Client: My target is an acylphosphatase from Chitinophaga: MIVNKQITVKGNVQGVYFRATAKSVAQKMGIVGYVKNLPNRDVFLEIEGLPTMLEQFVAWCRVGPSLADVSELVLNNGPVKGYHSFEIER

My starting nanobody, numbered sequentially along the chain, is: QVQLQESGGGLVQAGGSLRLSCAASGSISSFLLMGWYRQAPGKEREFVAAILGSGITIYADSVKGRFTISRDNAKNTVYLQMNSLKPEDTAVYYCAVVIRSDPGAKYWGQGTQVTVSS

Backbone model:
């Protein structure tokens, strides 16, 4: 069963390779969706995949790439959109 | 309540090796991510390495190729093998975990001192 989650990542999270690293991790885990920088300096992700893989991906987001300082995650469930790959978006 | 106990720190000469261990209370299946951070005097705590339940590993660029993270599911323990140590690696090393029941929080151990002399 594929599910959808939306994640807002807060902290010092832009300009630290968050989006590129998230794509690499997601691809290793069979997760599709997208990641983008928000104007308020947060990073937003919408992800789809197996629940067991999504929960681990959320745990990675709490840590972030080595240069990031993640202070908080805001998590929501969403309807399945049917993504076919994981992409970095503007 | 999560309890973490680090061990294996000490004094070592540059070029040497140490292996840190972190024993965690609770079922290993409840730990989505286990990892290591470090804090040098006067600096912010920084990420070193992590391992996910799936086995995927993540390393800081400064330690790639020198440090290896692993976990032993039977012992509920995460390890950090540190090779080719440099004086810049001197810090208190902290074990950290993210658990399934509270994925928005990181839980910390008490830390173990690693000192690398030149």
């Amino acid at each position: 069963m594929i599910v959808n989650k939306q994640i807002t990542v807060k902290g010092n999270v832009q300009g630290v390779y968050f989006r590129a690293t998230a794509k690499s991790v997601a691809q290793k885990m069979g997760i599709v969706g997208y990641v983008k920088n928000l104007p308020n300096r947060d990073v937003f992700l919408e992800i789809e995949g197996l629940p067991t893989m999504l929960e681990q991906f959320v745990a990675w987001c709490r840590v972030g790439p080595s240069l990031a300082d993640v202070s908080e995650l805001v998590l929501n469930n969403g309807p399945v959109k049917g993504y076919h790959s994981f992409e970095i978006e503007r | 309540q999560v309890q973490l106990q680090e061990s294996g720190g000490g004094l070592v000469q540059a070029g040497g090796s140490l292996r840190l261990s972190c024993a965690a209370s609770g079922s290993i299946s409840s730990f989505l991510l286990m990892g290591w951070y470090r804090q040098a005097p006067g600096k912010e705590r920084e990420f070193v390495a992590a391992i996910l339940g799936s086995g995927i590993t993540i390393y800081a660029d400064s330690v790639k190729g020198r440090f290896t993270i692993s976990r032993d599911n039977a012992k509920n323990t995460v390890y950090l093998q540190m090779n080719s140590l440099k004086p810049e690696d001197t810090a208190v090393y902290y074990c950290a975990v993210v658990i399934r029941s509270d994925p928005g929080a990181k839980y910390w151990g008490q830390g173990t001192q690693v000192t690398v002399s030149s």

Consultant: The structures and binding effects, however plausible, are all predicted rather than measured.

Client: Would I regret ordering the nanobody with Leu32Asn + Leu52Tyr + Val98Trp?

Consultant: Probably; predicted binding gets far worse. In the starting nanobody, Leu32 in CDR1 rests against target Glu55 and Ala59, Leu52 in CDR2 against target Met29, and Val98 in CDR3 against target Ala59. The variant cannot be placed reliably. A polar asparagine and a bulky tryptophan may both suit that small hydrophobic alanine poorly.

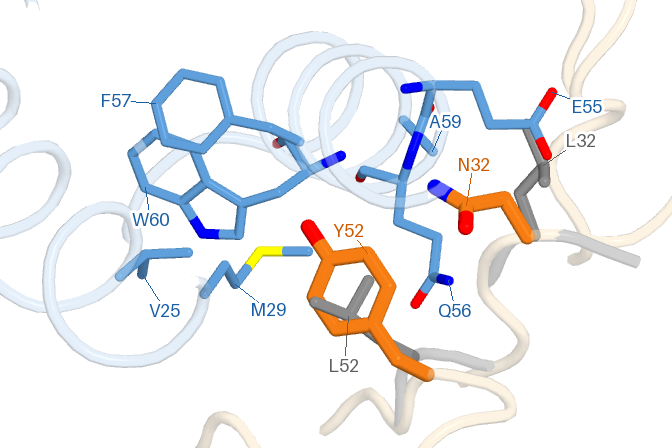
Leu52Tyr and Leu32Asn are overlaid on the earlier pose near target Met29, Glu55 and Ala59, with old side chains gray, new ones orange and target residues blue. Dashes in these pictures mark polar contacts in a single prediction; some don't hold up in repeat predictions, and the text doesn't count them.

Client: Might Leu32Ile + Leu52Phe bind more poorly than the starting design?

Consultant: Yes, much poorer binding is expected. Both replacements keep hydrophobic side chains where the leucines meet target Glu55, Ala59 and Met29, yet no convincing complex emerges. Shape may be the trouble, though this round cannot say at which position.

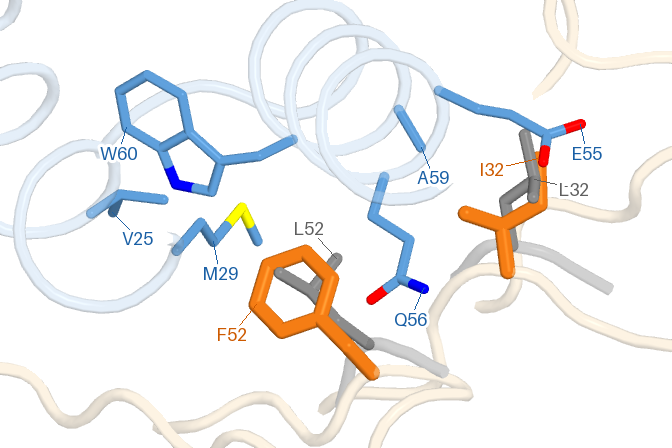
Leu32Ile and Leu52Phe are shown with target Met29, Ala59 and Trp60.

Client: Would Leu32Arg + Ser54Gln + Lys106Tyr outcompete the starting design?

Consultant: No, it is predicted to lose badly, with no dependable binding arrangement. Replacing binder Lys106 removes a positive charge beside target Arg62. Any relief may be outweighed by disturbing binder Leu32's packing or the hydrogen bonds from binder Ser54 to target Gln56.

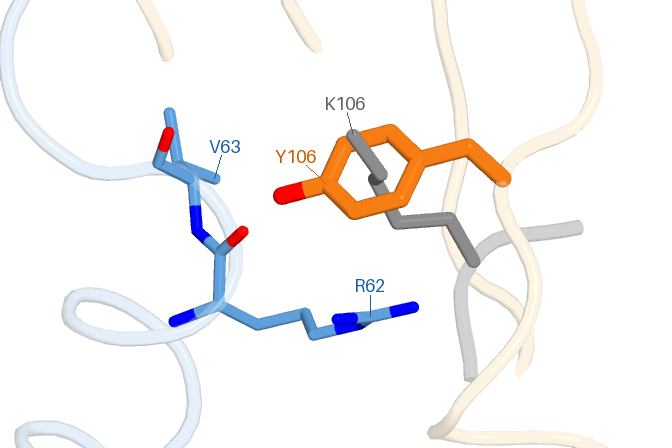
Lys106Tyr is shown with target Arg62 and Val63.

Client: Is Leu52Lys + Gly53Asp an order I'd regret?

Consultant: Probably; modelled binding falls sharply. Originally, binder Leu52 touches target Met29, and binder Gly53 makes a backbone hydrogen bond to target Gln56. The new contacts are uncertain, but burying charges is costly, which could matter beside a methionine.

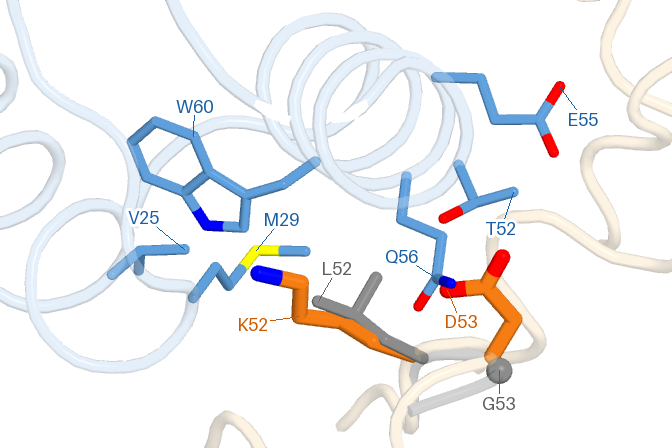
Leu52Lys and Gly53Asp are overlaid on the earlier pose near target Met29 and Gln56.

Client: Should I expect weaker binding from Ser54Asn + Ser101Arg + Lys106Arg?

Consultant: Yes, weaker binding is predicted. Binder Asn54 keeps the backbone hydrogen bond to target Gln56 but trades serine's other hydrogen bond for packing, a possible cause. Binder position 101 has no lasting contact either way, and Arg106 still puts a positive charge against target Arg62.

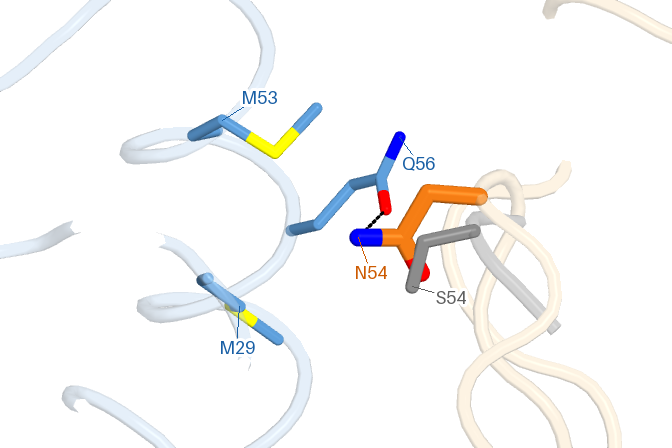
Ser54Asn is shown with target Met29, Met53 and Gln56.

Client: Would Leu32Tyr + Pro103Leu + Gly104Arg beat the starting design to the target?

Consultant: No, it is expected to lose heavily, and its position on the target is unresolved. Binder Pro103 only grazes the target, while Gly104 makes a backbone hydrogen bond to target Arg62. A new arginine might repel that residue, and tyrosine might crowd the space binder Leu32 fills.

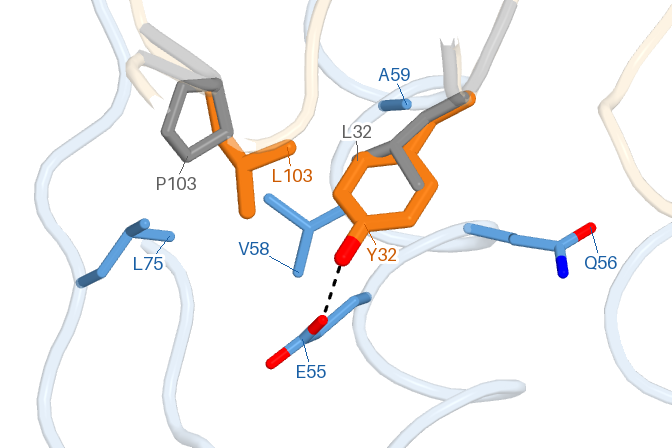
Leu32Tyr and Pro103Leu are shown with target Glu55, Ala59 and Leu75.

Client: Would I be sorry to order Leu33Phe + Ile99Leu?

Consultant: Probably; computed binding is far worse. Binder Leu33 lies against target Ala59 and Val63, whereas binder Ile99 has no consistent partner on the target. With no trustworthy structure for the variant, the contacts don't explain the drop.

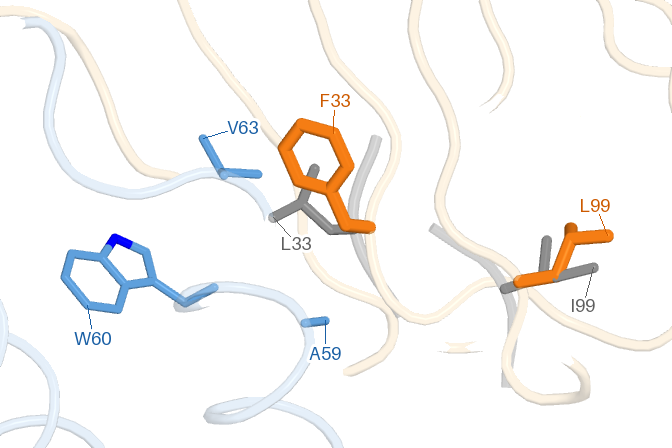
Leu33Phe and Ile99Leu are shown with target Ala59, Trp60 and Val63.

Client: Might Leu32Ile + Ser54Arg bind less well?

Consultant: Yes, far less well by prediction, with no settled fit. A long arginine may be unable to reproduce binder Ser54's hydrogen bonds to target Gln56. Isoleucine branches closer to the backbone than leucine and may sit awkwardly against target Glu55 and Ala59.

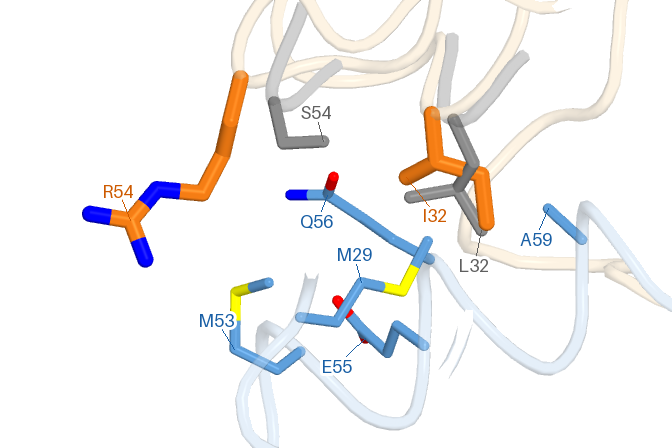
Leu32Ile and Ser54Arg are shown with target Glu55, Gln56 and Ala59.

Client: Could Leu32Ile + Val98Ala outcompete the starting design?

Consultant: No, it is predicted to fall far behind and cannot be positioned with confidence. Both original side chains touch target Ala59, so reshaping one and shortening the other may leave a gap. Leu32Ile keeps appearing in large losses, but always in company, so its own effect is unknown.

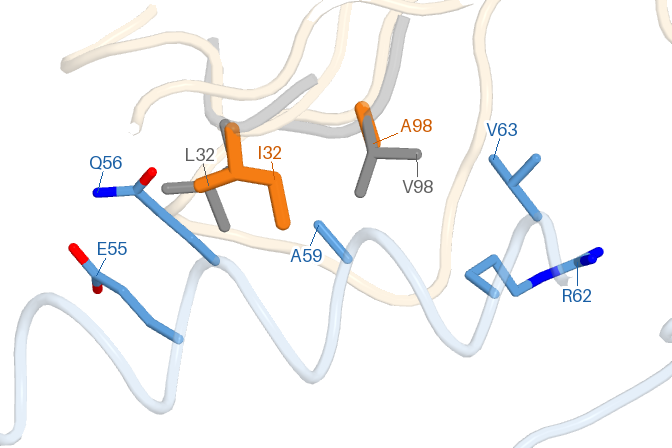
Leu32Ile and Val98Ala are overlaid on the earlier pose near target Glu55 and Ala59.

Client: Is Leu52Phe + Gly53Ser something I'd regret ordering?

Consultant: No, predicted binding improves, and this becomes the working design. Binder Phe52 keeps leucine's contact with target Met29 and also reaches Gln56 and Trp60. Binder Ser53 only brushes target Gln56, losing glycine's backbone hydrogen bond. The ring's broader packing is the likelier benefit, which would cast suspicion on Leu32Ile in the earlier pairing.

Other contacts shift too. Binder Tyr37 now meets target Val63, binder Ile56 meets target Met53, and binder Phe47 gains a backbone hydrogen bond to target Ser66. Binder Phe47, Ile58 and Lys106 lose their packing against target Val63, Trp60 and Arg62, respectively.

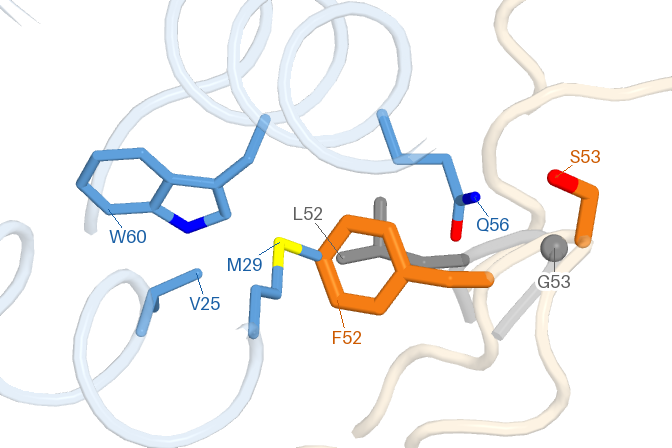
Leu52Phe and Gly53Ser are shown with target Met29, Gln56 and Trp60.

Client: Might adding Ser54Asn + Ile58Arg weaken the working design's binding?

Consultant: Yes, a large loss is expected, with no reliable complex. Binder Ser54 hydrogen-bonds to target Gln56 and touches Met53, while binder Ile58 leans on target Val25 and Lys28. Arginine would bring like charge toward that lysine, and asparagine may again cost a hydrogen bond.

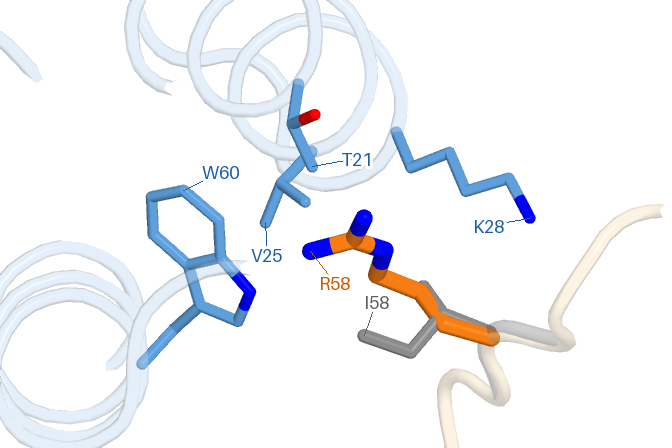
Ile58Arg is overlaid on the earlier pose near target Val25, Lys28 and Trp60.

Client: Would Ser53Asp + Ile58Thr outcompete the working design?

Consultant: No, it is predicted to lose by a wide margin, and its contacts are unclear. Threonine offers target Val25 and Lys28 less hydrophobic surface than isoleucine. Aspartate adds charge where serine just skims target Gln56. Either could contribute.

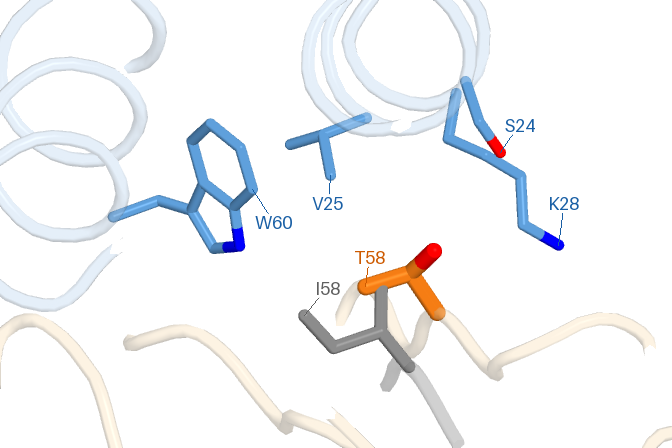
Ile58Thr is shown with target Val25, Lys28 and Trp60.

Client: Would I regret ordering Val98Ile + Ile99Ser + Gly104Asp?

Consultant: No, modelled binding improves, and all three join the working design. Binder Ile98, one carbon larger than valine, keeps target Ala59 and adds Val63. Binder Asp104 forms a salt bridge with target Arg62 in place of glycine's backbone hydrogen bond. Binder position 99 still makes no stable contact. Fuller packing and charge pairing are both plausible causes, and this round doesn't separate them.

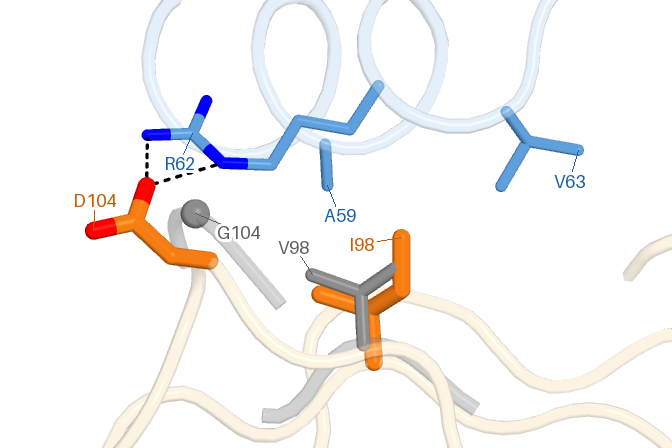
Val98Ile and Gly104Asp are shown with target Ala59, Arg62 and Val63.

Client: Might Leu33Phe alone bind more poorly?

Consultant: No, predicted binding is similar, so the working design keeps leucine. The ring touches target Val63 instead of leucine's current partners, Ala59 and Trp60, and binder Lys106 regains contact with target Arg62. It looks like an even trade.

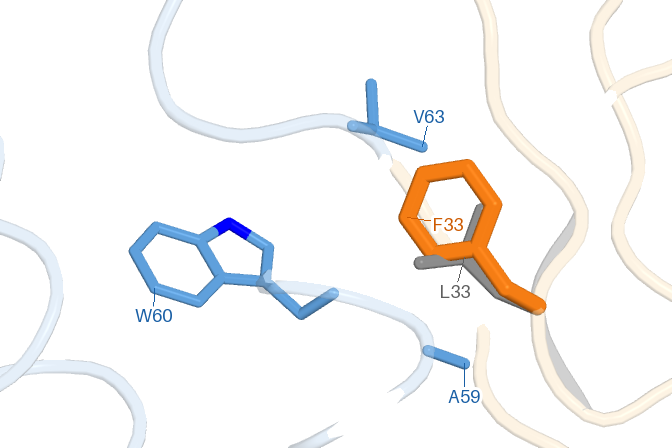
Leu33Phe is shown with target Ala59, Trp60 and Val63.

Client: Would Ile98Phe + Arg100Tyr + Pro103Ser win against the working design?

Consultant: No, a heavy loss is predicted, with no credible placement. Tyrosine cannot replace binder Arg100's salt bridge to target Glu55, and phenylalanine may be too large against target Ala59 and Val63. Binder Pro103's backbone hydrogen bond to target Arg62 might also suffer.

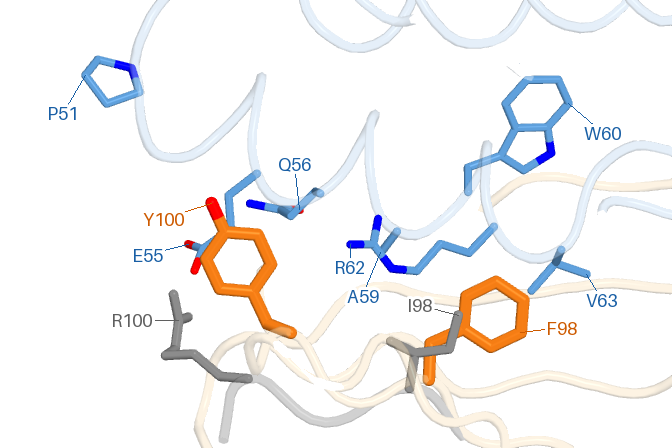
Arg100Tyr and Ile98Phe are overlaid on the earlier pose near target Glu55, Ala59 and Val63.

Client: Is Pro103Trp something I'd regret, binding-wise?

Consultant: Not really; computed binding is about the same, and proline stays. Tryptophan reaches target Val58, Leu73 and Leu75, but the backbone hydrogen bond to target Arg62 goes, and binder Lys106 comes near that arginine's like charge. These effects may cancel.

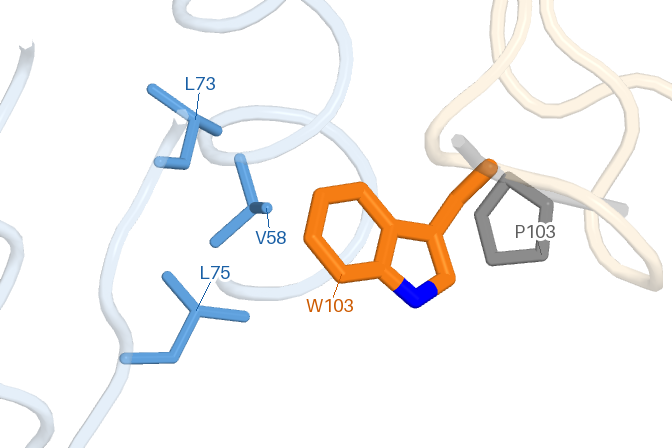
Pro103Trp is shown with target Val58, Leu73 and Leu75.

Client: Should I expect poorer binding from Leu33Tyr?

Consultant: No, it is expected to bind better, and Tyr33 enters the working design. Like phenylalanine, it exchanges target Ala59 and Trp60 for Val63. Since phenylalanine brings no gain, the hydroxyl presumably matters, though the contacts don't show how.

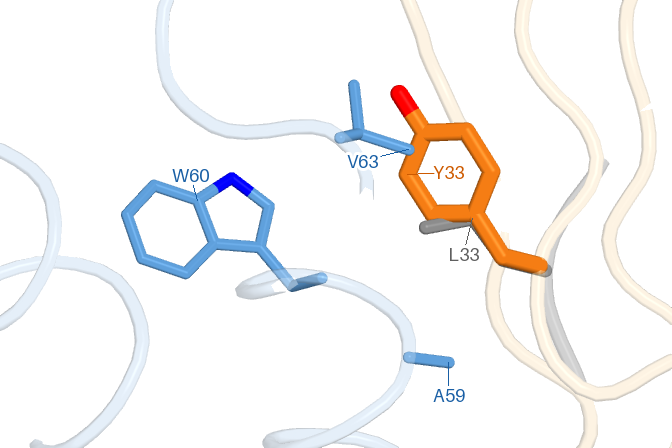
Leu33Tyr is shown with target Ala59, Trp60 and Val63.

Client: Would the reversion Phe52Leu outcompete the working design?

Consultant: No, it is predicted to lose badly. Leucine holds on to target Met29 and Gln56 but not Trp60. Binder Tyr33 picks up target Trp60, binder Ile58 touches target Val25, and binder Thr57 makes a backbone hydrogen bond to target Lys28, apparently without compensating. This single replacement isolates Phe52's value, which probably comes from spanning all three partners.

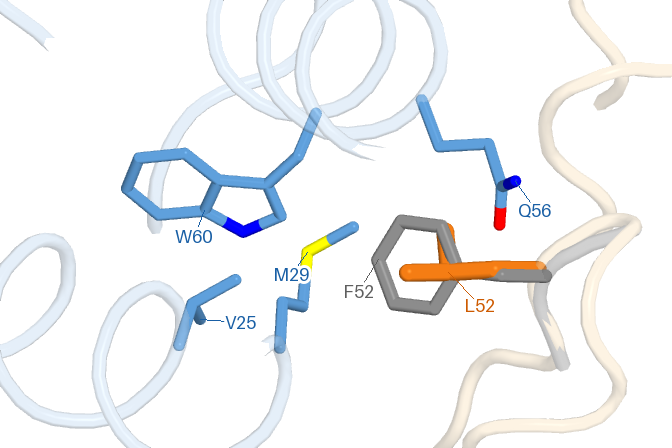
Phe52Leu is shown with target Met29, Gln56 and Trp60.

Client: Would I regret an order for Phe52Ser + Ile58Phe + Arg100Asn?

Consultant: Probably; predicted binding is far worse, with no well-defined complex. The variant removes the ring against target Met29 and Trp60 and the charge paired with target Glu55, and adds bulk beside target Lys28. Any of these could hurt.

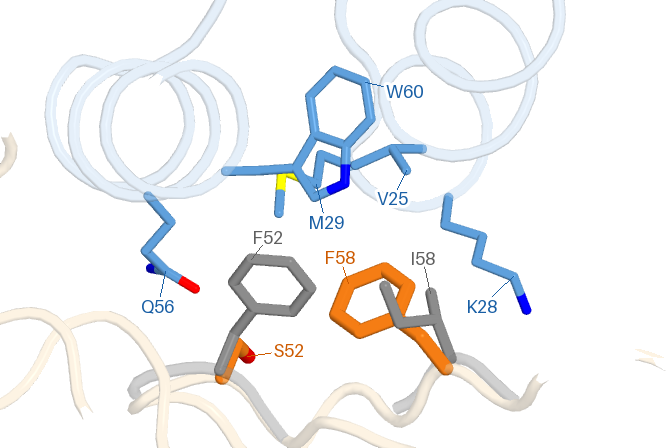
Ile58Phe and Phe52Ser are overlaid on the earlier pose near target Lys28, Met29 and Trp60.

Client: Which design comes out best overall?

Consultant: The one carrying Leu33Tyr + Leu52Phe + Gly53Ser + Val98Ile + Ile99Ser + Gly104Asp. It is predicted to bind far better than the start, with a confidently modelled interface. Its sequence is: QVQLQESGGGLVQAGGSLRLSCAASGSISSFLYMGWYRQAPGKEREFVAAIFSSGITIYADSVKGRFTISRDNAKNTVYLQMNSLKPEDTAVYYCAVISRSDPDAKYWGQGTQVTVSS

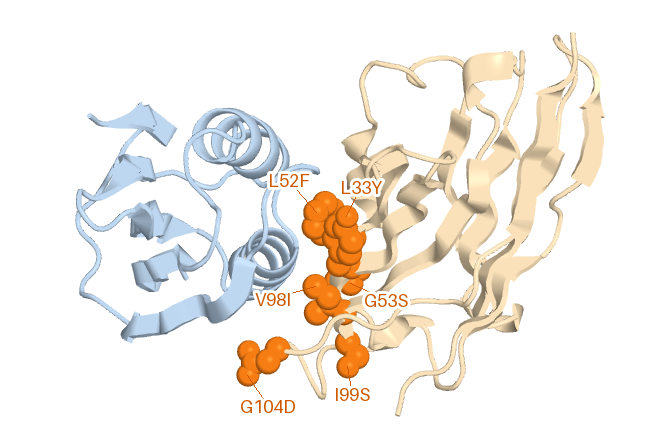
The whole final complex is shown with the target pale blue, the binder pale orange and the side chains that differ from the start as orange spheres.

Client: What does this target want from a binder?

Consultant: The predictions favor close hydrophobic packing on its helices, supported by polar contacts. The clearest evidence is for binder Phe52 across target Met29, Gln56 and Trp60, and binder Tyr33 on target Val63. Medium aliphatic side chains appear to suit the surrounding sites: binder Leu32 and Ile98 around target Ala59, and binder Ile56 and Ile58 along target Lys28. The nanobody's framework helps too, with Tyr37 against target Val63 and Phe47 making a backbone hydrogen bond to target Ser66.

For polar contacts, they favor small binder serines at 53 and 54, both hydrogen-bonded to target Gln56 in the final model, and binder Arg100 paired with target Glu55. Binder Asp104 complements target Arg62, although the final model shows a backbone hydrogen bond there rather than the salt bridge.

The predictions argue against shrinking binder Phe52. More tentatively, since these replacements come only in combinations, they disfavor changing binder Leu32, enlarging Ser54, putting aspartate at 53 or an aromatic ring at 98, making 58 polar or charged, and removing Arg100's charge.